A phenylalanine on a helix of inosine-5'-monophosphate dehydrogenase from Gammaproteobacteria marks the site considered here. Leucine, alanine and valine form a nonpolar patch around it, with a pair of arginines to one side. The binder is a helical miniprotein of 83 residues. All structures and binding effects described here are computed predictions, not experimental measurements.

Target sequence: MMKVADLMTTQLVTLKEDDSLATAKSLMHNKNIRNLPITNDLGECIGLLTQREYLRHAFYLVSQFGTQQLNHKEEQTPVAKAMNTDILTITPNTDLDVAAEFFIENKYGCLPVIENNKLVGLLTPVDFVKLAHSLLTKQDN

Starting design: SAREELKKLLQSVRDAVAFIAKYADKLSDELKSIGSQAISGLKNLSKIPEKDIEDYIKKFGKYKRKVFKAFDELDEADEIKLQ

In silico complex, binder last:
């Protein structure tokens, strides 16, 4: 049976909790990243900043301070203020069918992969789409 | 001053509606009207009689809450996306 480790992304772009929301915005735009895990100095995943969490906080900033102040306020805002800390995680040895059920039954856009309390990967529904595309377009092994 | 408070409130409502318009597929007729009224209010701010300022503040305070609720509803419906 295929495991989460077989499909997960391991070359991660992450942020620390005191990195600015401006840095997060730039990474999301310039690198087309939808999900930014937030880690502490021990490598533990302490939160997740998605495009949705970013937009929610940007809307708050625009509503309170106006559009002209948005960039300045984002530079002053740590990602910890916008990140989701109530996150579901999985392990590298979790079966992929179990992980797929999480995405089918829930609206999660991303599952951080944790091993020994460290962030070791990231799994998204797009990873499953890539797998399906590969299976549909190649000869079976 | 109350007029300055109204100015800040009108700017807030205008900018919040514009944010939603930038990222949502559709903007409801109600939100379009609220946005237009905020723009008109800013354009005509100096012409609003002092006796009417508090009524405008109450009106646009209600509009601000409606705009926030609309954003939350669009967010929950997954209808707001980065472009």
């Amino acid at each position: 049976m295929m495991k989460v480790a077989d499909l997960m992304t391991t070359q991660l772009v992450t942020l620390k909790e005191d990195d600015s929301l401006a840095t997060a915005k730039s990474l999301m735009h310039n690198k087309n990243i939808r999900n930014l895990p937030i880690t502490n100095d021990l490598g533990e995943c302490i939160g997740l900043l998605t495009q949705r969490e970013y937009l929610r906080h940007a809307f708050y900033l625009v509503s309170q301070f106006g559009t002209q102040q948005l960039n300045h306020k984002e530079e002053q805002t740590p990602v910890a203020k916008a990140m989701n800390t109530d996150i579901l995680t999985i392990t590298p040895n979790t079966d992929l069918d179990v992980a797929a059920e999480f995405f089918i039954e829930n609206k999660y856009g991303c599952l951080p992969v944790i091993e020994n309390n460290k962030l070791v990967g990231l799994l998204t529904p797009v990873d499953f789409v890539k797998l399906a595309h590969s299976l549909l377009t190649k000869q079976d092994n | 001053s109350a007029r300055e408070e109204l100015k800040k409130l009108l700017q807030s409502v205008r900018d919040a509606v514009a944010f939603i318009a930038k990222y949502a597929d559709k903007l409801s007729d109600e939100l379009k009207s609220i946005g237009s009224q905020a723009i008109s209010g800013l354009k005509n701010l100096s012409k609003i009689p002092e006796k009417d300022i508090e009524d405008y503040i109450k009106k646009f305070g209600k509009y601000k809450r409606k705009v926030f609720k609309a954003f939350d509803e669009l967010d929950e419906a997954d209808e707001i996306k980065l472009q």

In the starting model, binder residues Ala16, Phe19 and Ile20 of helix 1 and Phe68 and Phe71 of helix 3 gather around target Phe59. Binder Asp75 pairs with target Arg52 and Arg56, and binder Asp78 with Arg52. Each variant is made from and compared with the working design, the best so far, which is initially this one.

Combining F19M with F68Y gives a design that is far inferior by the score. Binder Phe19 originally rests against target Ala58, Phe59 and Val62, and binder Phe68 against Phe59 and Ser63. The variant cannot be placed reliably on the target. Trading one ring for a flexible chain and adding a hydroxyl to the other may disturb this packing, and neither change is kept.

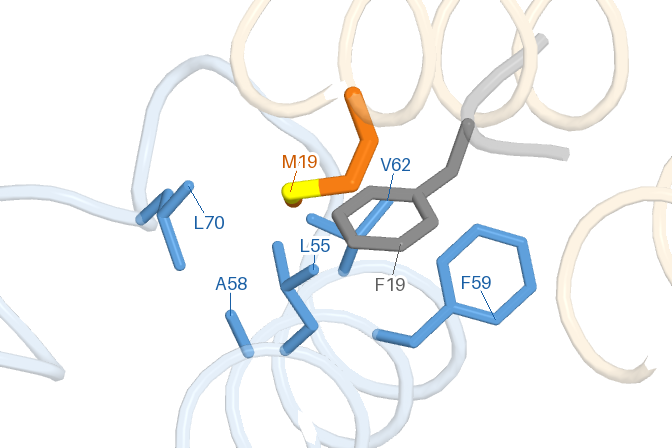
F19M is shown with the old side chain in gray, the new one in orange, and target residues including Ala58, Phe59 and Val62 in blue. The close-ups each come from a single predicted structure, whose polar contacts are dashed; the discussion ignores those that don't recur across predictions.

With F68Y and F71L, the design is again far inferior, and the start remains the working design. Binder Phe71 lies against target Arg56 and Phe59, where leucine would offer less flat surface. No dependable arrangement emerges to confirm this, and F68Y may share the blame.

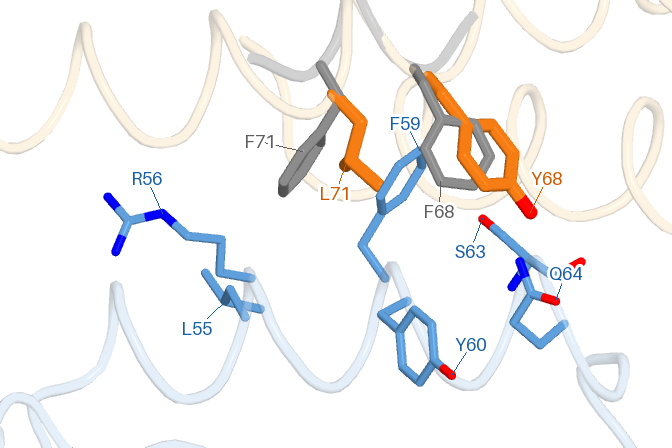
F71L and F68Y are laid onto the earlier design's pose beside target Arg56, Phe59 and Ser63.

The pair D15N and D75N proves far superior by the score. On helix 1, Asp15 hydrogen-bonds to the backbone of target Thr67, whereas Asn15 bonds to the backbone of Val62 and nestles against Val62 and Ser63. On helix 3, Asn75 gives up both salt bridges but stays against target Arg52 and bonds to its backbone. Binder Leu82 also gains target Tyr54, while binder Tyr23 leaves Leu55. Unlike a carboxylate, an amide can donate hydrogen bonds to backbone carbonyls, which may explain the gain, although neither change can be credited alone. Both enter the working design.

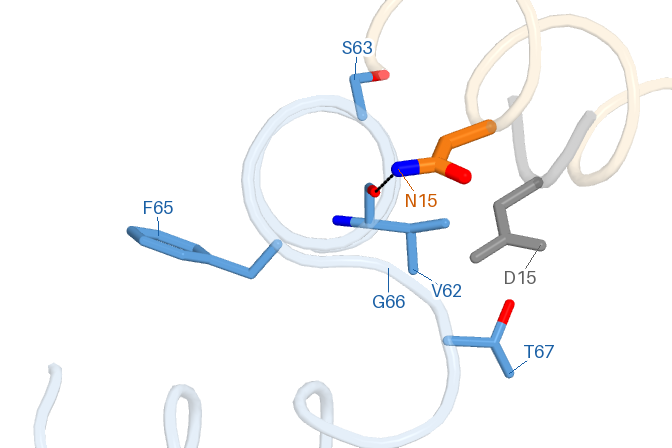
D15N appears with target Val62, Ser63 and Thr67.

Q11Y together with D25P leaves the score about level. On helix 1, tyrosine only grazes target Ser63, as glutamine does, and binder loop position 25 has no lasting contact with either side chain. Binder Leu82 loses target Gln51 at no evident cost. The changes are not retained.

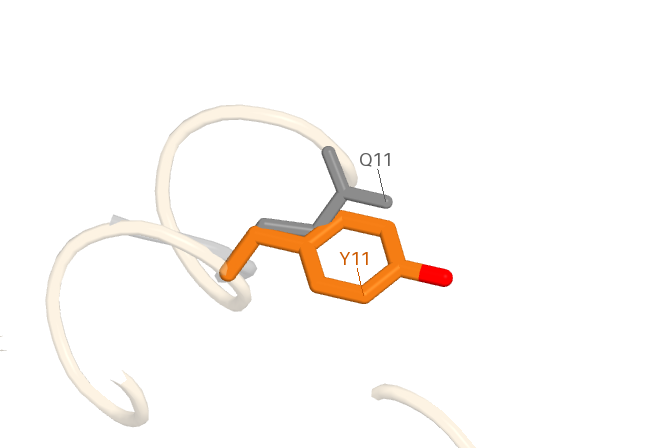
Q11Y is shown with no target residue near enough to draw.

A design carrying Q11M and Y23R is superior by the score. Both lie on helix 1: Met11 loses the faint contact with target Ser63, and Arg23 just reaches target Leu70, where Tyr23 has no steady partner. Such marginal contacts do not explain the gain. Both changes join the two asparagines in the working design.

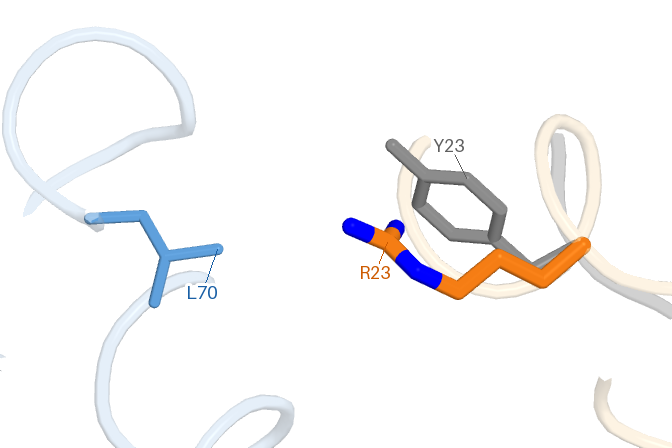
Y23R is drawn beside target Leu70.

Changing helix 3 with F71M and D72E makes the design far inferior. In the working design, Phe71 spans target Leu55, Arg56 and Phe59, but Met71 meets only Phe59. Glu72 preserves the salt bridge from Asp72 to target Arg56, so the missing ring is the likelier cause. Farther along, binder Glu76 and Asp78 lose bonds to target Arg52 and binder Ile80 leaves Leu55, while binder Glu79 and Leu82 gain contacts with Arg52 and Arg34, respectively. The pair is set aside.

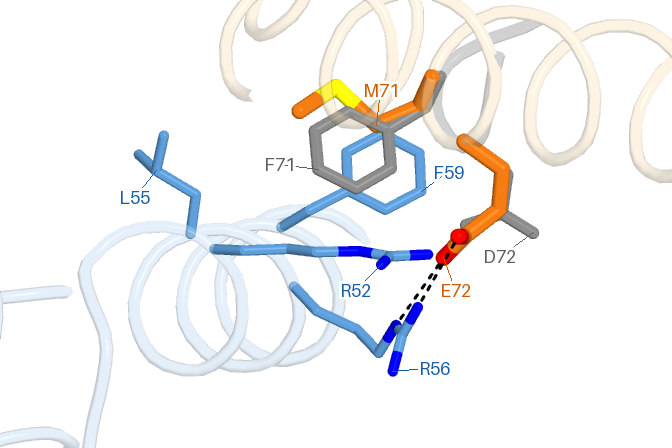
F71M and D72E are shown with target Arg52, Leu55, Arg56 and Phe59.

K22V with I80W is inferior by the score and is not kept. Position 22 on helix 1 has no steady target contact before or after. In the binder's terminal loop, Trp80 meets target Leu55 as Ile80 does, but binder Asp78 loses its bridge to target Arg52, and binder Leu82 leaves Met28 and His29. The bulky indole may displace its neighbors in the loop.

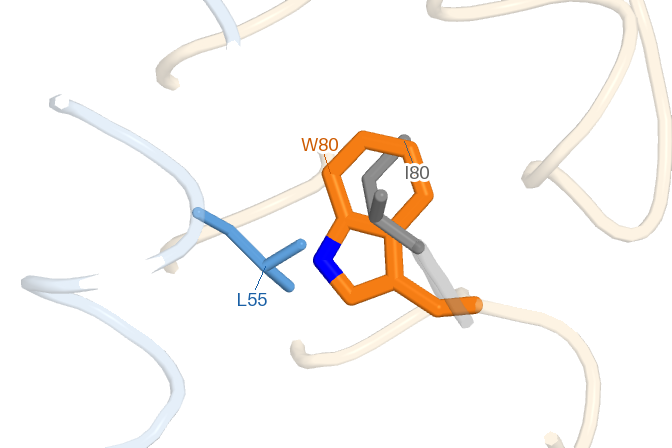
I80W appears next to target Leu55.

When A16G and D78G are made together, the score hardly moves, and the working design stands. Binder Ala16 sets its methyl group against target Phe59, whereas Gly16 only brushes Phe59 and Ser63. In the loop, Gly78 forfeits the salt bridges from Asp78 to target Arg34 and Arg52. Neither side chain appears essential.

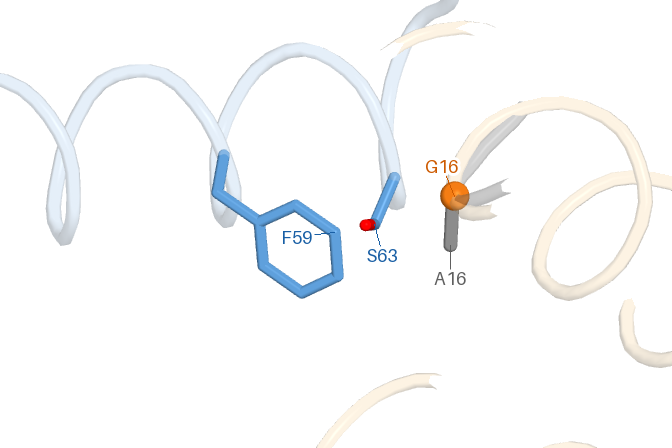
A16G is shown near target Phe59 and Ser63.

Pairing K7E with D78G also gives a comparable design, which is not adopted. The charge reversal on helix 1 involves no lasting target contact. The Asp78 bridges again disappear, while the backbone of binder Asn75 gains a hydrogen bond to target Arg52. Salt bridges from a loop may be worth little because water competes for the charges.

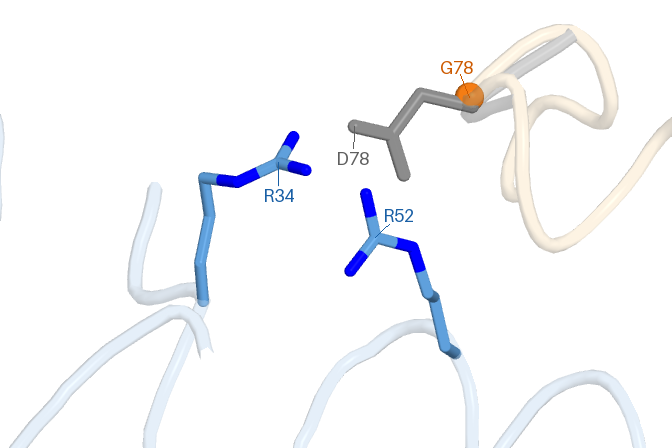
D78G is drawn with target Arg34 and Arg52.

The design with F19I and F68M is far inferior by the score and is dropped. Both original rings touch target Phe59, and without them no reliable complex is predicted. Branched isoleucine may be unable to cover target Ala58, Phe59 and Val62 as Phe19 does, but its effect cannot be separated from that of Met68.

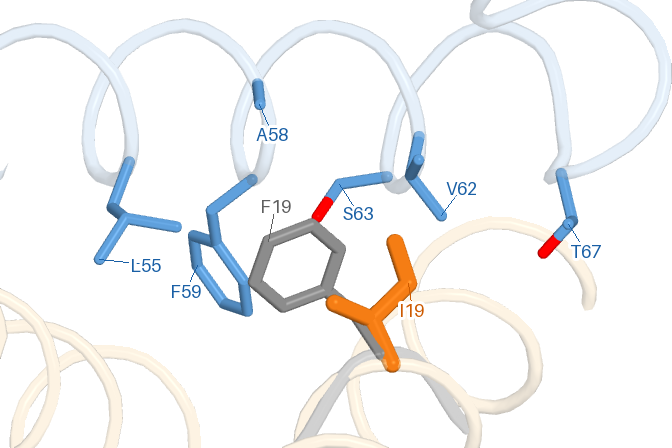
F19I is laid onto the earlier design's pose near target Ala58, Phe59 and Val62.

F68K and L82M together score about the same as the working design, which stays in place. Lys68 loses target Ser63 but still lies against Phe59, presumably through its methylene groups. In the terminal loop, Leu82 contacts target Met28, His29, Gln51 and Tyr54, and Met82 exchanges His29 for Lys25 and Leu55. A ring at binder position 68 is thus dispensable in this setting, although Met82 could be offsetting a loss.

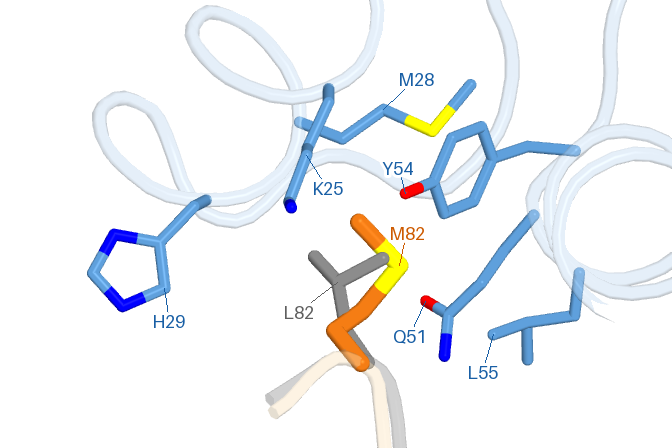
L82M appears among target Lys25, Met28, His29, Gln51, Tyr54 and Leu55.

Introducing I20F and L82D yields a far inferior design. Binder Phe20 touches target Phe59 as Ile20 does, but Asp82 abandons the leucine's contacts and only skims target Val126. The binder shifts, rearranging the hydrogen bonds of its Ser12 and Asn15 and taking its Phe19 off target Ala58. A carboxylate probably suits the leucine's partly nonpolar niche poorly, and the larger residue at 20 may add crowding. Neither change is kept.

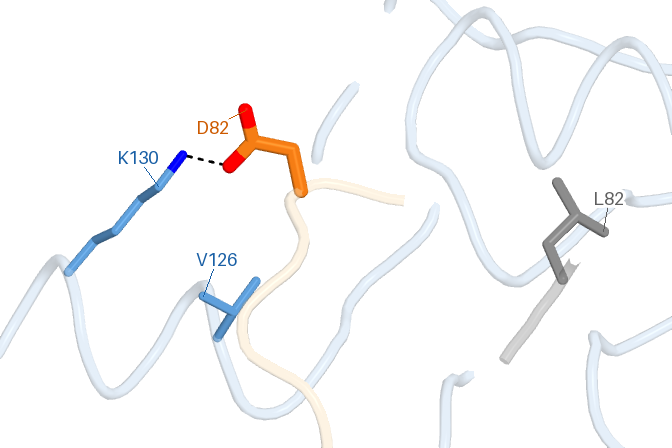
L82D is shown near target Val126 and Lys130, with the old binder laid onto the new pose.

F71I with D78E is likewise far inferior by the score and is discarded. The variant has no trustworthy placement, so its contacts are unknown. Since binder position 78 tolerates even glycine, suspicion falls on removing the Phe71 ring from target Leu55, Arg56 and Phe59.

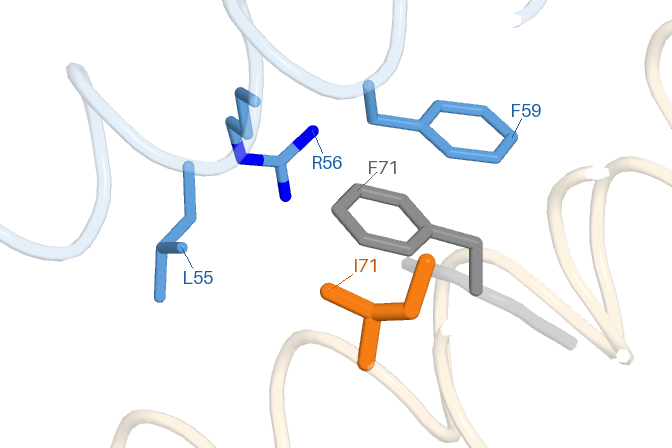
F71I is laid onto the earlier design's pose beside target Leu55, Arg56 and Phe59.

On helix 1, A16M and I20W produce a design far inferior to the working one. Both positions still contact target Phe59, now joined by binder Val67, and Met16 also reaches target Ser63. However, binder Asn15 and Phe68 lose their packing against Ser63. The added bulk may overfill a space that is already well occupied, and the pair is not carried forward.

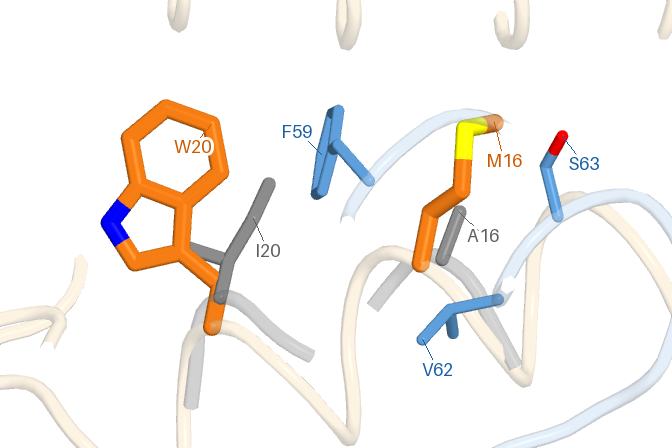
A16M and I20W are drawn with target Phe59, Val62 and Ser63.

The score is essentially unchanged by I39E and D78G. Position 39, on binder helix 2, makes no steady target contact as either residue, and Gly78 once more sheds the bridges to target Arg34 and Arg52 without apparent penalty. The working design is retained.

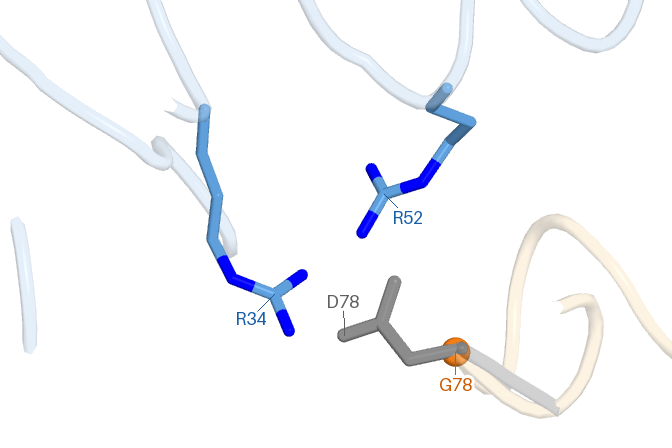
D78G appears alongside target Arg34 and Arg52.

With E76N and I80M, the design is on a par with the working one and does not replace it. On helix 3, Asn76 keeps the hydrogen bond from its backbone to target Arg52 and trades the glutamate's salt bridge for a hydrogen bond to Arg56. In the loop, Met80 leaves target Leu55 and bonds through its own backbone to Gln51. These exchanges may roughly cancel.

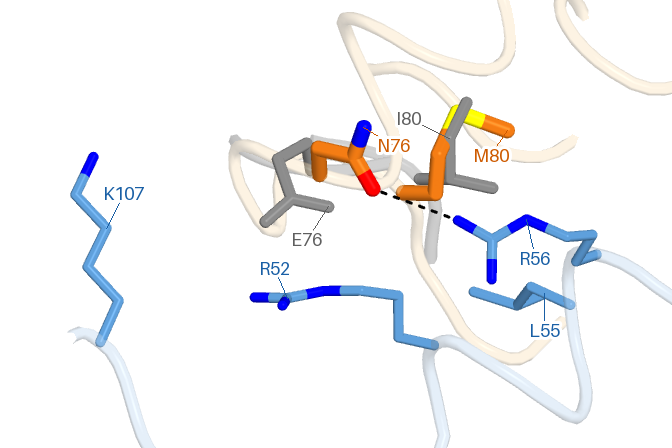
E76N and I80M are shown with target Arg52, Leu55, Arg56 and Lys107.

The best design overall carries Q11M, D15N, Y23R and D75N. It is far superior to the start by the score, and its interface is predicted with confidence.

Final design: SAREELKKLLMSVRNAVAFIAKRADKLSDELKSIGSQAISGLKNLSKIPEKDIEDYIKKFGKYKRKVFKAFDELNEADEIKLQ

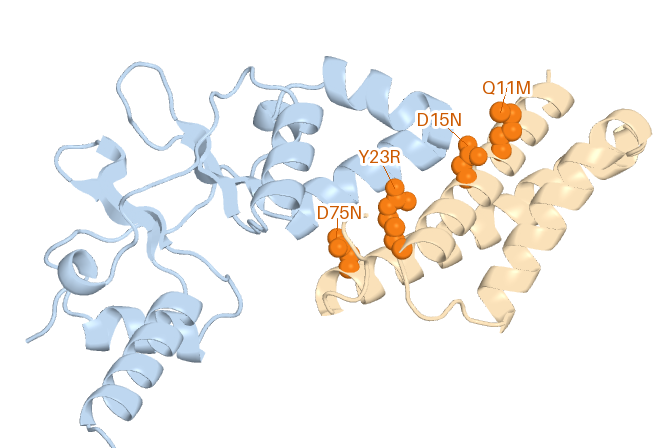
The whole final complex shows the target in pale blue, the binder in pale orange, and the side chains that differ from the start as orange spheres.

Against this target, the predictions favor a closely fitted nonpolar cluster around target Phe59. They favor phenylalanine at binder positions 19 and 71, since every design replacing either is far inferior, though each also carries a second change. Position 16 is best left small and position 20 as isoleucine, while position 68 can accept lysine, at least alongside Met82.

Around this cluster, the predictions favor asparagines at binder positions 15 and 75, taken together and bonded to the target backbone, and leucine or methionine at 82 against target Met28 and Tyr54. Binder Met11 and Arg23 help as a pair for reasons that remain unclear, and the salt bridges of binder Asp78 appear optional. Judging from paired changes, the things to avoid are losing the rings at 19 and 71, adding bulk at 16, 20 or 80, and placing a negative charge at 82.